The target was the ribosomal silencing factor RsfS from Nitrospirota, a member of a protein family that keeps bacterial ribosomal subunits from joining. The site spanned a group of strands and the neighbouring helices and loops, mixing hydrophobic and charged side chains.

Target sequence: MSVSESKAKALAVASAILDKKATDVLILHIAKLTSVADYLVIGSGDSERQARAMADHVGDVLTAQGHRPLSTEGASSAKWVVMDFGDVIVHIFQKDIREHYALERLWGDAGQIRLPEERAVKAAPPTRTATRPARTRKRV

The starting binder, a 116-residue nanobody: EVQLVESGGGLVQAGGSLGLSCSASGLNIRYSILGWYRQAPGKQREFVARINHLGLTDYADTVKGRFTISRDNAKNTVYLQMNSLKPEDTAVYYCSSLNTDLEEYWGQGTLVTVSS

Backbone model:
């Protein structure tokens, strides 16, 4: 899989978990640190139900793009779900598990990819720093 | 039944090197976080090193640059290469495994003694 194709897959994963209101979302370019995968996408949910919804949605979105996971681990407890797409690895944590085990220390040396600024309104994104106080619309 | 069995401990002179291994049986370590901890007499068990399924590592400051953790999933084994050993490294070393269901497994430990 090409580097640009793997990056697009990682971005689609991040978008999918954000659709389910994931917090603390990170995309890490890890190809220089390991040969196992090119990208690591990490997100947190507040509950077992939310973590499952995030994992299910990632699966649906990626399958629609022709990408099925090689494996999924931890889905039954949904405390820490690993979805392995080969070149992209997805970690979905309940928030307290991520903190309790200090898992961030395991990837602190990886280069981060900035996430696209979250869309605050449906109509049009801000050009850069412009604010539109008239909008209060909720979007997923 | 699940077992983690450490080996490779022993007596070594300060400045020397020692390699530890930990073989797992009854579980597959592929996606587990694997670690090494140590406990010196009269002290609490302390973190030494850990490695995730991607091969990314984390070390205690006291061992960084001297110790190297590695894993071999085909052999279901995790290793700790210890170089430039100091008397302060004397302890019982335990390997550990944390799977995605948050089940923690521990070995029985192997003694490392570093003489001055």
């Amino acid at each position: 899989m090409s580097v640009s194709e793997s990056k697009a897959k990682a971005l689609a994963v991040a978008s999918a978990i954000l659709d389910k209101k994931a917090t603390d979302v990170l995309i890490l370019h890890i190809a220089k640190l390991t040969s196992v995968a090119d990208y690591l996408v990490i997100g947190s949910g507040d509950s077992e139900r939310q973590a499952r919804a995030m994992a299910d949605h990632v699966g649906d979105v990626l399958t629609a793009q022709g990408h099925r996971p090689l494996s999924t681990e931890g889905a039954s407890s949904a405390k820490w779900v690993v979805m392995d797409f080969g070149d992209v690895i997805v970690h979905i944590f309940q928030k307290d598990i991520r903190e309790h085990y200090a898992l961030e220390r395991l990837w602190g040396d990886a280069g981060q990819i900035r996430l696209p600024e979250e869309r605050a309104v449906k109509a049009a994104p801000p050009t850069r720093t412009a604010t539109r106080p008239a909008r209060t619309r909720k979007r997923v | 039944e699940v077992q983690l069995v450490e080996s490779g401990g022993g007596l070594v002179q300060a400045g020397g090197s020692l390699g530890l291994s930990c073989s797992a049986s009854g579980l597959n370590i592929r996606y587990s976080i694997l670690g090494w901890y140590r406990q010196a007499p009269g002290k609490q068990r302390e973190f030494v090193a850990r490695i995730n399924h991607l091969g990314l590592t984390d070390y205690a400051d006291t061992v960084k640059g001297r110790f190297t953790i590695s894993r071999d999933n085909a052999k279901n084994t995790v290793y700790l290469q210890m170089n430039s050993l100091k008397p302060e490294d004397t302890a019982v070393y335990y390997c550990s495994s944390l799977n995605t269901d948050l089940e923690e497994y521990w070995g029985q430990g192997t003694l490392v003694t570093v003489s001055s």

Every structure here, and every gain, loss or tie, was a computational estimate rather than a measurement. Numbering runs sequentially along each chain instead of following an antibody scheme, and mutated positions always belong to the binder.

The first candidate changed Leu98 to Trp in CDR3, and I'd call it a heavy loser for predicted binding. Leucine had rested against the target's Tyr101, whereas the variant could not be placed reliably. The much larger indole may not have fitted there.

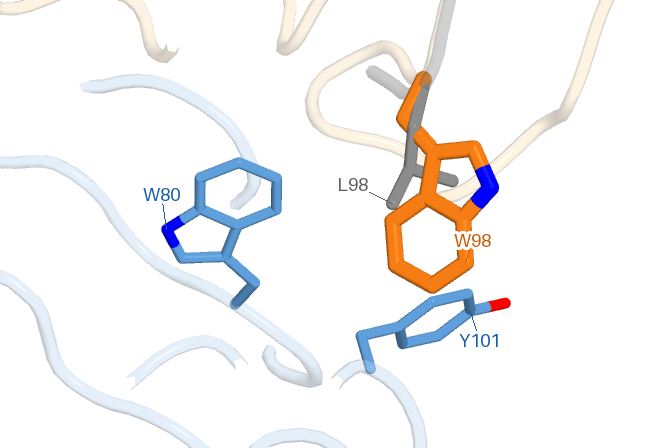
Leu98 to Trp, overlaid on the earlier pose near Trp80 and Tyr101, with the old side chain gray, the new one orange and target residues blue. Dashes in these pictures mark polar contacts in a single prediction; the discussion ignores those that don't recur across predictions.

For Thr100 to Pro, also in CDR3, the computed verdict was inconsequential. Threonine had packed against the target's Glu73 and Trp80 and hydrogen-bonded to the Gly74 backbone. Proline gave up that bond but kept the packing and added Val82. The binder's Leu102 also reached target Trp80, while its Tyr31 lost a hydrogen bond to target Ser71. The trade apparently evened out, and threonine stayed.

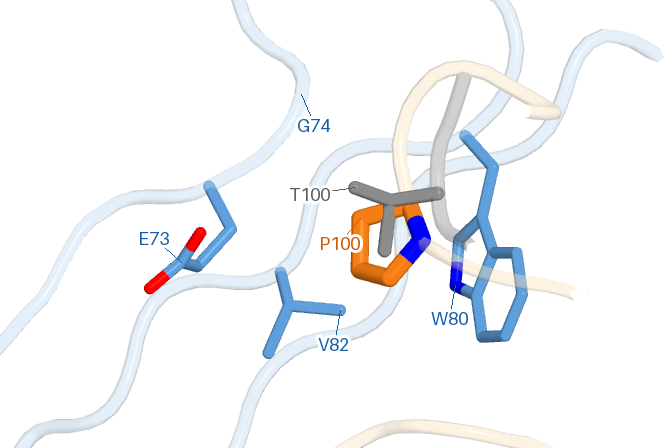
Thr100 to Pro, with target Glu73, Gly74, Trp80 and Val82.

Carrying Thr100 to Ile, the modelled complex appeared far less stable than the working design, and no dependable pose emerged. Losing the hydroxyl seems an insufficient explanation, since proline lacked it too. Isoleucine's extra bulk is my guess.

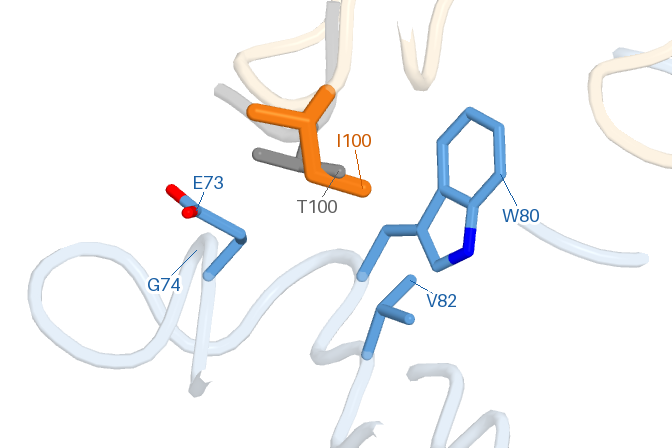
Thr100 to Ile beside target Glu73, Gly74, Trp80 and Val82.

I'd call the combination of Ser32 to Ala, Leu56 to Phe and Leu102 to Ile a big winner for predicted binding. In CDR2, Leu56 had touched the target's Leu33 and Trp107, and phenylalanine added Ile30, Thr34 and Leu106. In CDR3, Ile102 kept leucine's contacts with target Lys79, Ile97 and Tyr101 and added Trp80. Position 32 in CDR1 made no lasting contact either way. Broader hydrophobic coverage plausibly helped, though no single mutation could be credited. All three entered the working design.

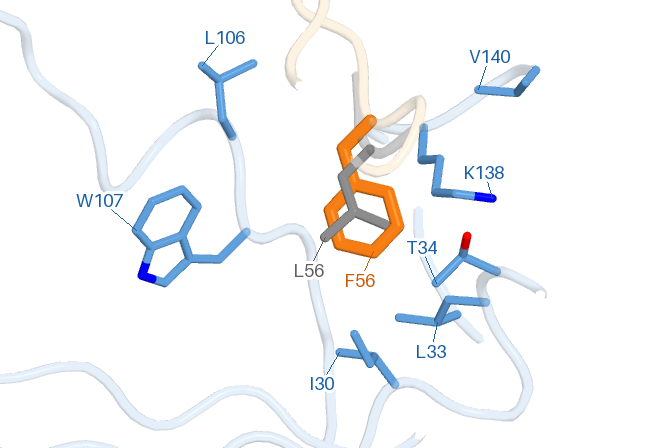
Leu56 to Phe, with target residues including Ile30, Leu33, Thr34, Leu106 and Trp107.

Asn52 to Asp in CDR2 came back with a neutral prediction. Asparagine had packed on the target's Leu106 and hydrogen-bonded to its backbone, while aspartate bonded to Trp107 instead. The binder's His53 and Leu54 lost contact with target His91 and Ile30, respectively. One polar arrangement seemed as good as the other, and the mutation was not kept.

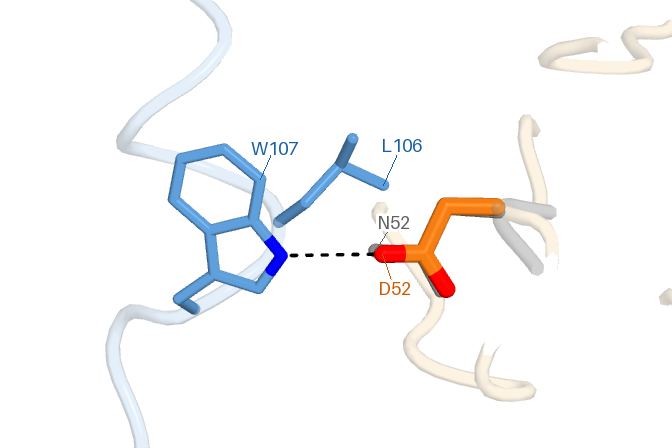
Asn52 to Asp, with target Leu106 and Trp107.

With Phe56 to Asp, Leu98 to Tyr and Asp101 to Glu, the complex was predicted to be much less stable than the working design. No trustworthy pose remained to show what became of Phe56's packing, Leu98's contact with target Tyr101 or Asp101's hydrogen bond to target Ser77. A carboxylate in a hydrophobic patch and another large ring at position 98 were both reasonable suspects.

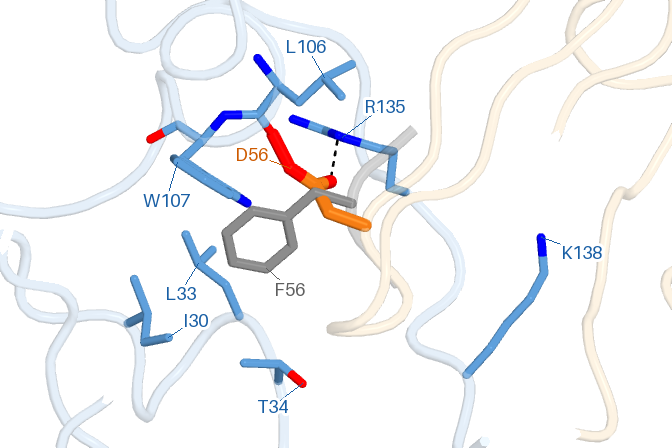
Phe56 to Asp, with target residues including Ile30, Leu33, Leu106 and Trp107.

I'd call Thr57 to Ser neutral for expected binding. This CDR2 threonine only grazed the target's Arg105 and Leu106, and serine grazed just Leu106, while the binder's Asp58 lost its packing on Arg105. So peripheral a methyl group probably mattered little. Threonine remained.

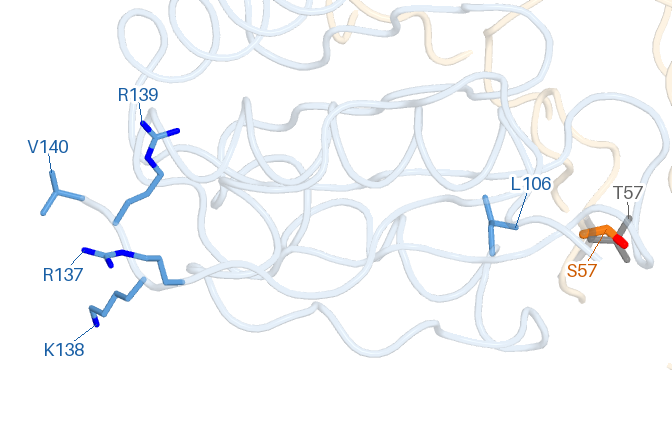
Thr57 to Ser, with target Leu106 and Arg137 through Val140.

The computed verdict on Arg50 to Lys, Phe56 to Leu and Leu98 to Val was strongly detrimental. Arg50, in CDR2, had hydrogen-bonded to the backbone of target Tyr101 and Ala102 and packed on Leu106. Lysine lost all of that yet still put a positive charge near target Arg105. Leu56 held only target Leu106 and Trp107, and Val98 still touched Tyr101. The pose moved, and the binder's Ile33 left Leu106. I suspected the missing guanidinium, which can donate several hydrogen bonds at once, but this candidate could not isolate it.

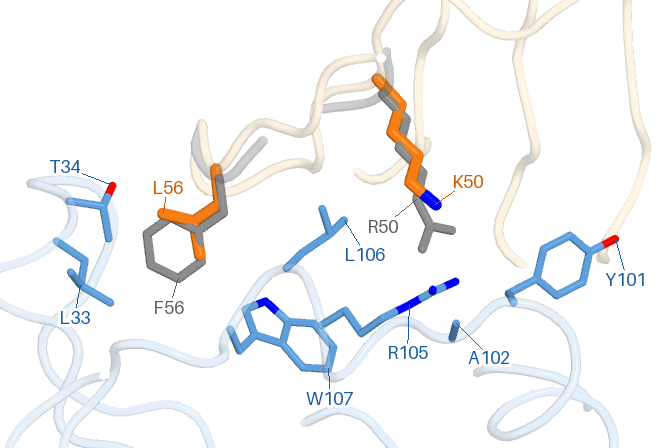
Phe56 to Leu and Arg50 to Lys, with target residues including Tyr101, Ala102, Arg105, Leu106 and Trp107.

Carrying Tyr31 to Phe in CDR1, the modelled complex appeared as stable as the working design. Phenylalanine lost the hydrogen bonds to target Ser71 and Asp84, but still lay against Glu73, Val82 and Asp84 and also reached Ile89. That suggested the hydroxyl was dispensable as long as the ring packed well. Tyrosine was retained.

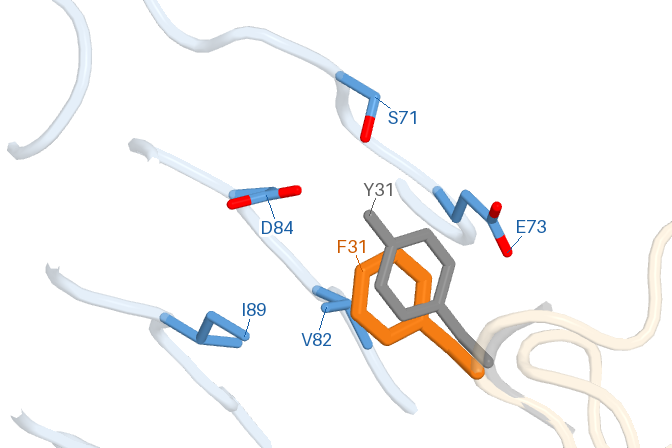
Tyr31 to Phe, with target Ser71, Glu73, Val82, Asp84 and Ile89.

I'd call Gly55 to Leu, Phe56 to Leu and Thr57 to Met, all in CDR2, a winner for predicted binding. Glycine had made no persistent contact, whereas Leu55 met the target's Val36. Leu56 covered only target Leu33 and Trp107, and Met57 remained marginal. The pose shifted: the binder's Leu54 traded target Ile30 for Ile89, Asp58 reached target Leu106, and the Tyr59 backbone hydrogen-bonded to target Arg105. Contacts spread along the loop may have outweighed those lost with the ring. The trio was carried forward.

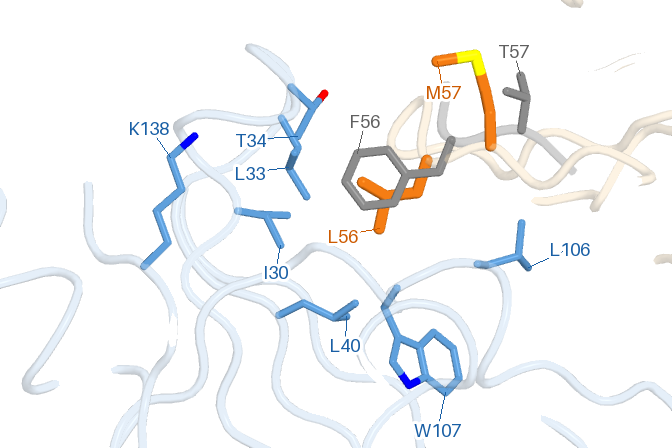
Phe56 to Leu and Thr57 to Met, with target residues including Ile30, Leu33, Leu40, Leu106 and Trp107.

For Ile102 to Gly, the prediction was severely detrimental. Isoleucine had packed against the target's Lys79, Trp80, Ile97 and Tyr101, while glycine lost Trp80 and merely brushed the others. Contacts elsewhere reshuffled without making up for it. Removing the side chain probably left a hydrophobic patch uncovered and may have loosened CDR3.

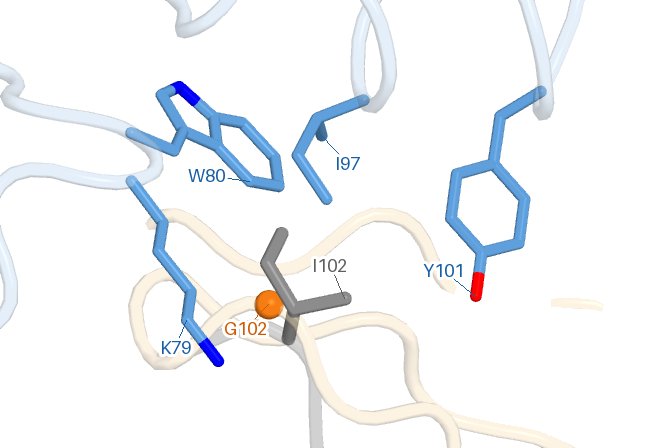
Ile102 to Gly, with target Lys79, Trp80, Ile97 and Tyr101.

With Arg50 to Met alone, the computed complex looked far less stable than the working design. Methionine kept the packing on target Leu106 but could not hydrogen-bond to the Tyr101 and Ala102 backbone. The binder's Asp58 also lost its salt bridge to target Arg105. Arginine's polar network therefore seemed worth more than relief from the nearby like charge, consistent with the lysine candidate.

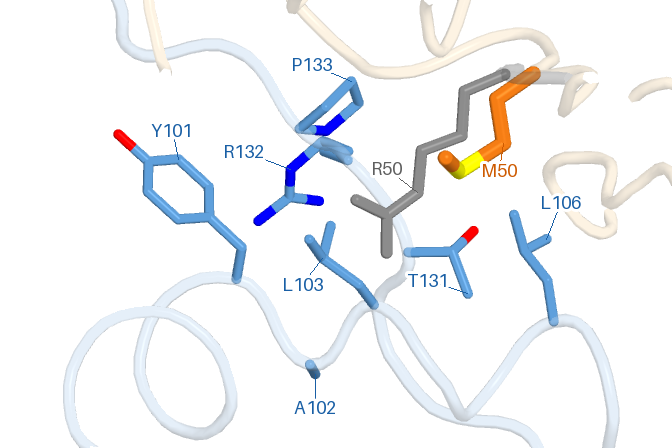
Arg50 to Met, with target residues including Tyr101, Ala102, Leu103 and Leu106.

I'd call Ile33 to Phe, Arg50 to Gln and Tyr59 to Gln a major loser for modelled binding. In CDR1, Phe33 kept target Trp80 but exchanged Leu106 for Leu103. Gln50 lost the backbone hydrogen bonds and only skimmed target Arg132. The pose changed, and both Gln59 and Asp58 came away from target Arg105. Losing arginine may have been enough, so the other mutations could not be judged.

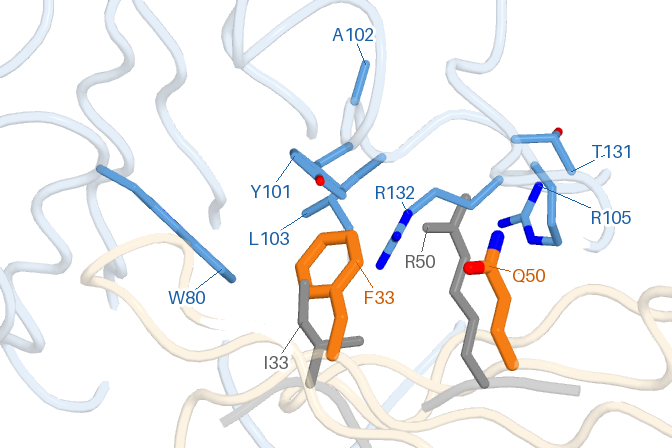
Arg50 to Gln and Ile33 to Phe, with target residues including Trp80, Tyr101, Ala102, Leu103 and Arg105.

The predicted verdict on Leu54 to Thr, Tyr59 to Phe and Ile102 to Arg was detrimental. Thr54 kept its backbone hydrogen bond to target Thr34 and its contact with Val36, but swapped Leu40 and Ile89 for Ile30. Phe59 lost the backbone bond to target Arg105. Arg102 retained target Lys79 and Ile97 but lost Trp80 and Tyr101. Thinner hydrophobic packing and a positive charge beside Lys79 could both have contributed.

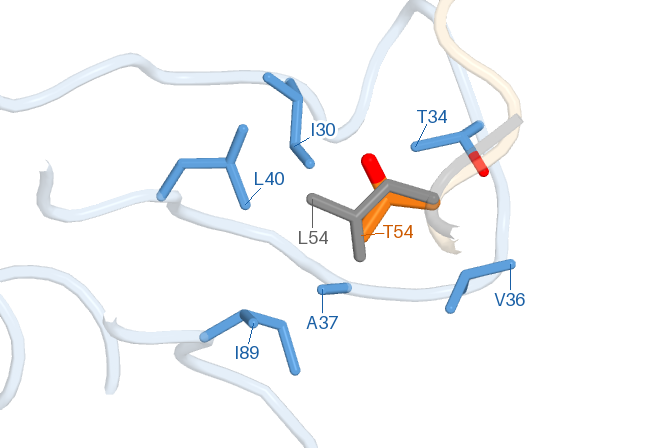
Leu54 to Thr, with target residues including Ile30, Thr34, Val36, Leu40 and Ile89.

Carrying Asn52 to Leu, the modelled complex appeared more stable than the working design. By then asparagine hardly reached the target's Leu106, whereas leucine packed against Trp80, His91 and Leu106. The binder's His53 took over target Leu40 and Ile89 from Leu54, which also lost its bond to Thr34, and Leu55 reached target Ile30. This spot apparently rewarded nonpolar filling, which aspartate had not offered. The mutation was kept.

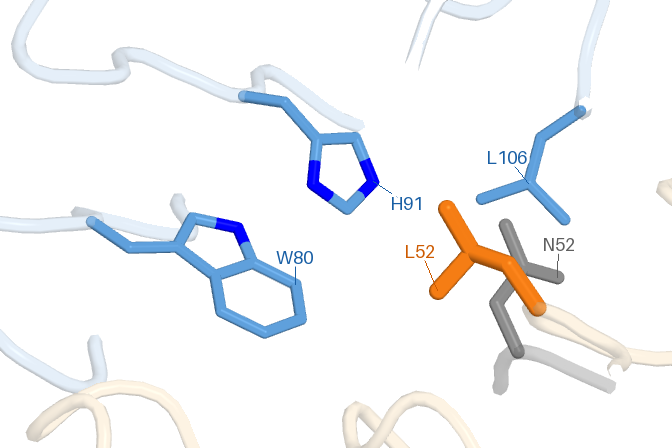
Asn52 to Leu, with target Trp80, His91 and Leu106.

That candidate was the best overall, predicted to bind far better than the start and with a confidently modelled interface. It carried Ser32 to Ala, Asn52 to Leu, Gly55 to Leu, Thr57 to Met and Leu102 to Ile, with position 56 back at leucine.

Final sequence: EVQLVESGGGLVQAGGSLGLSCSASGLNIRYAILGWYRQAPGKQREFVARILHLLLMDYADTVKGRFTISRDNAKNTVYLQMNSLKPEDTAVYYCSSLNTDIEEYWGQGTLVTVSS

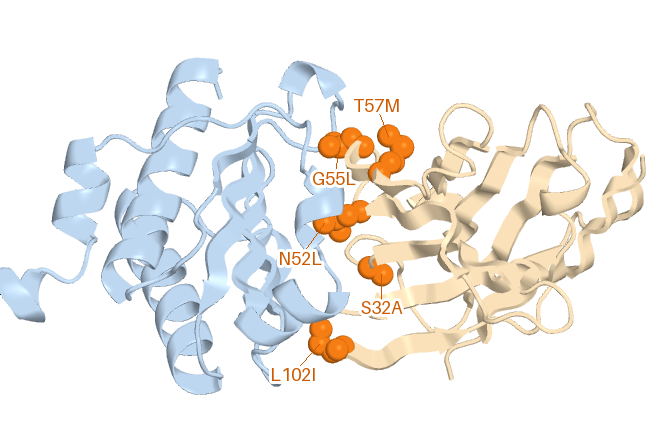
The whole final complex, with the target pale blue, the binder pale orange and side chains that differ from the start as orange spheres.

Overall, the predictions favored a hydrophobic CDR2, with leucine at 52 against target Trp80, His91 and Leu106, and nonpolar residues at 54 to 56 over the patch around target Ile30, Leu33, Val36 and Trp107. They also favored Ile102 against target Trp80, Ile97 and Tyr101. The main polar anchor was Arg50, bonded to the target backbone, alongside Asp58 paired with target Arg105. The binder's Arg30 salt bridge to target Asp84 persisted but was never tested.

Position 31 accepted either tyrosine or phenylalanine, 100 accepted threonine or proline, and 57 seemed permissive. The predictions argued against replacing Arg50, stripping the side chain from 102, or putting tryptophan at 98 or isoleucine at 100. Charges at 56 or 102 also looked unwise, though that evidence came only from combined mutations.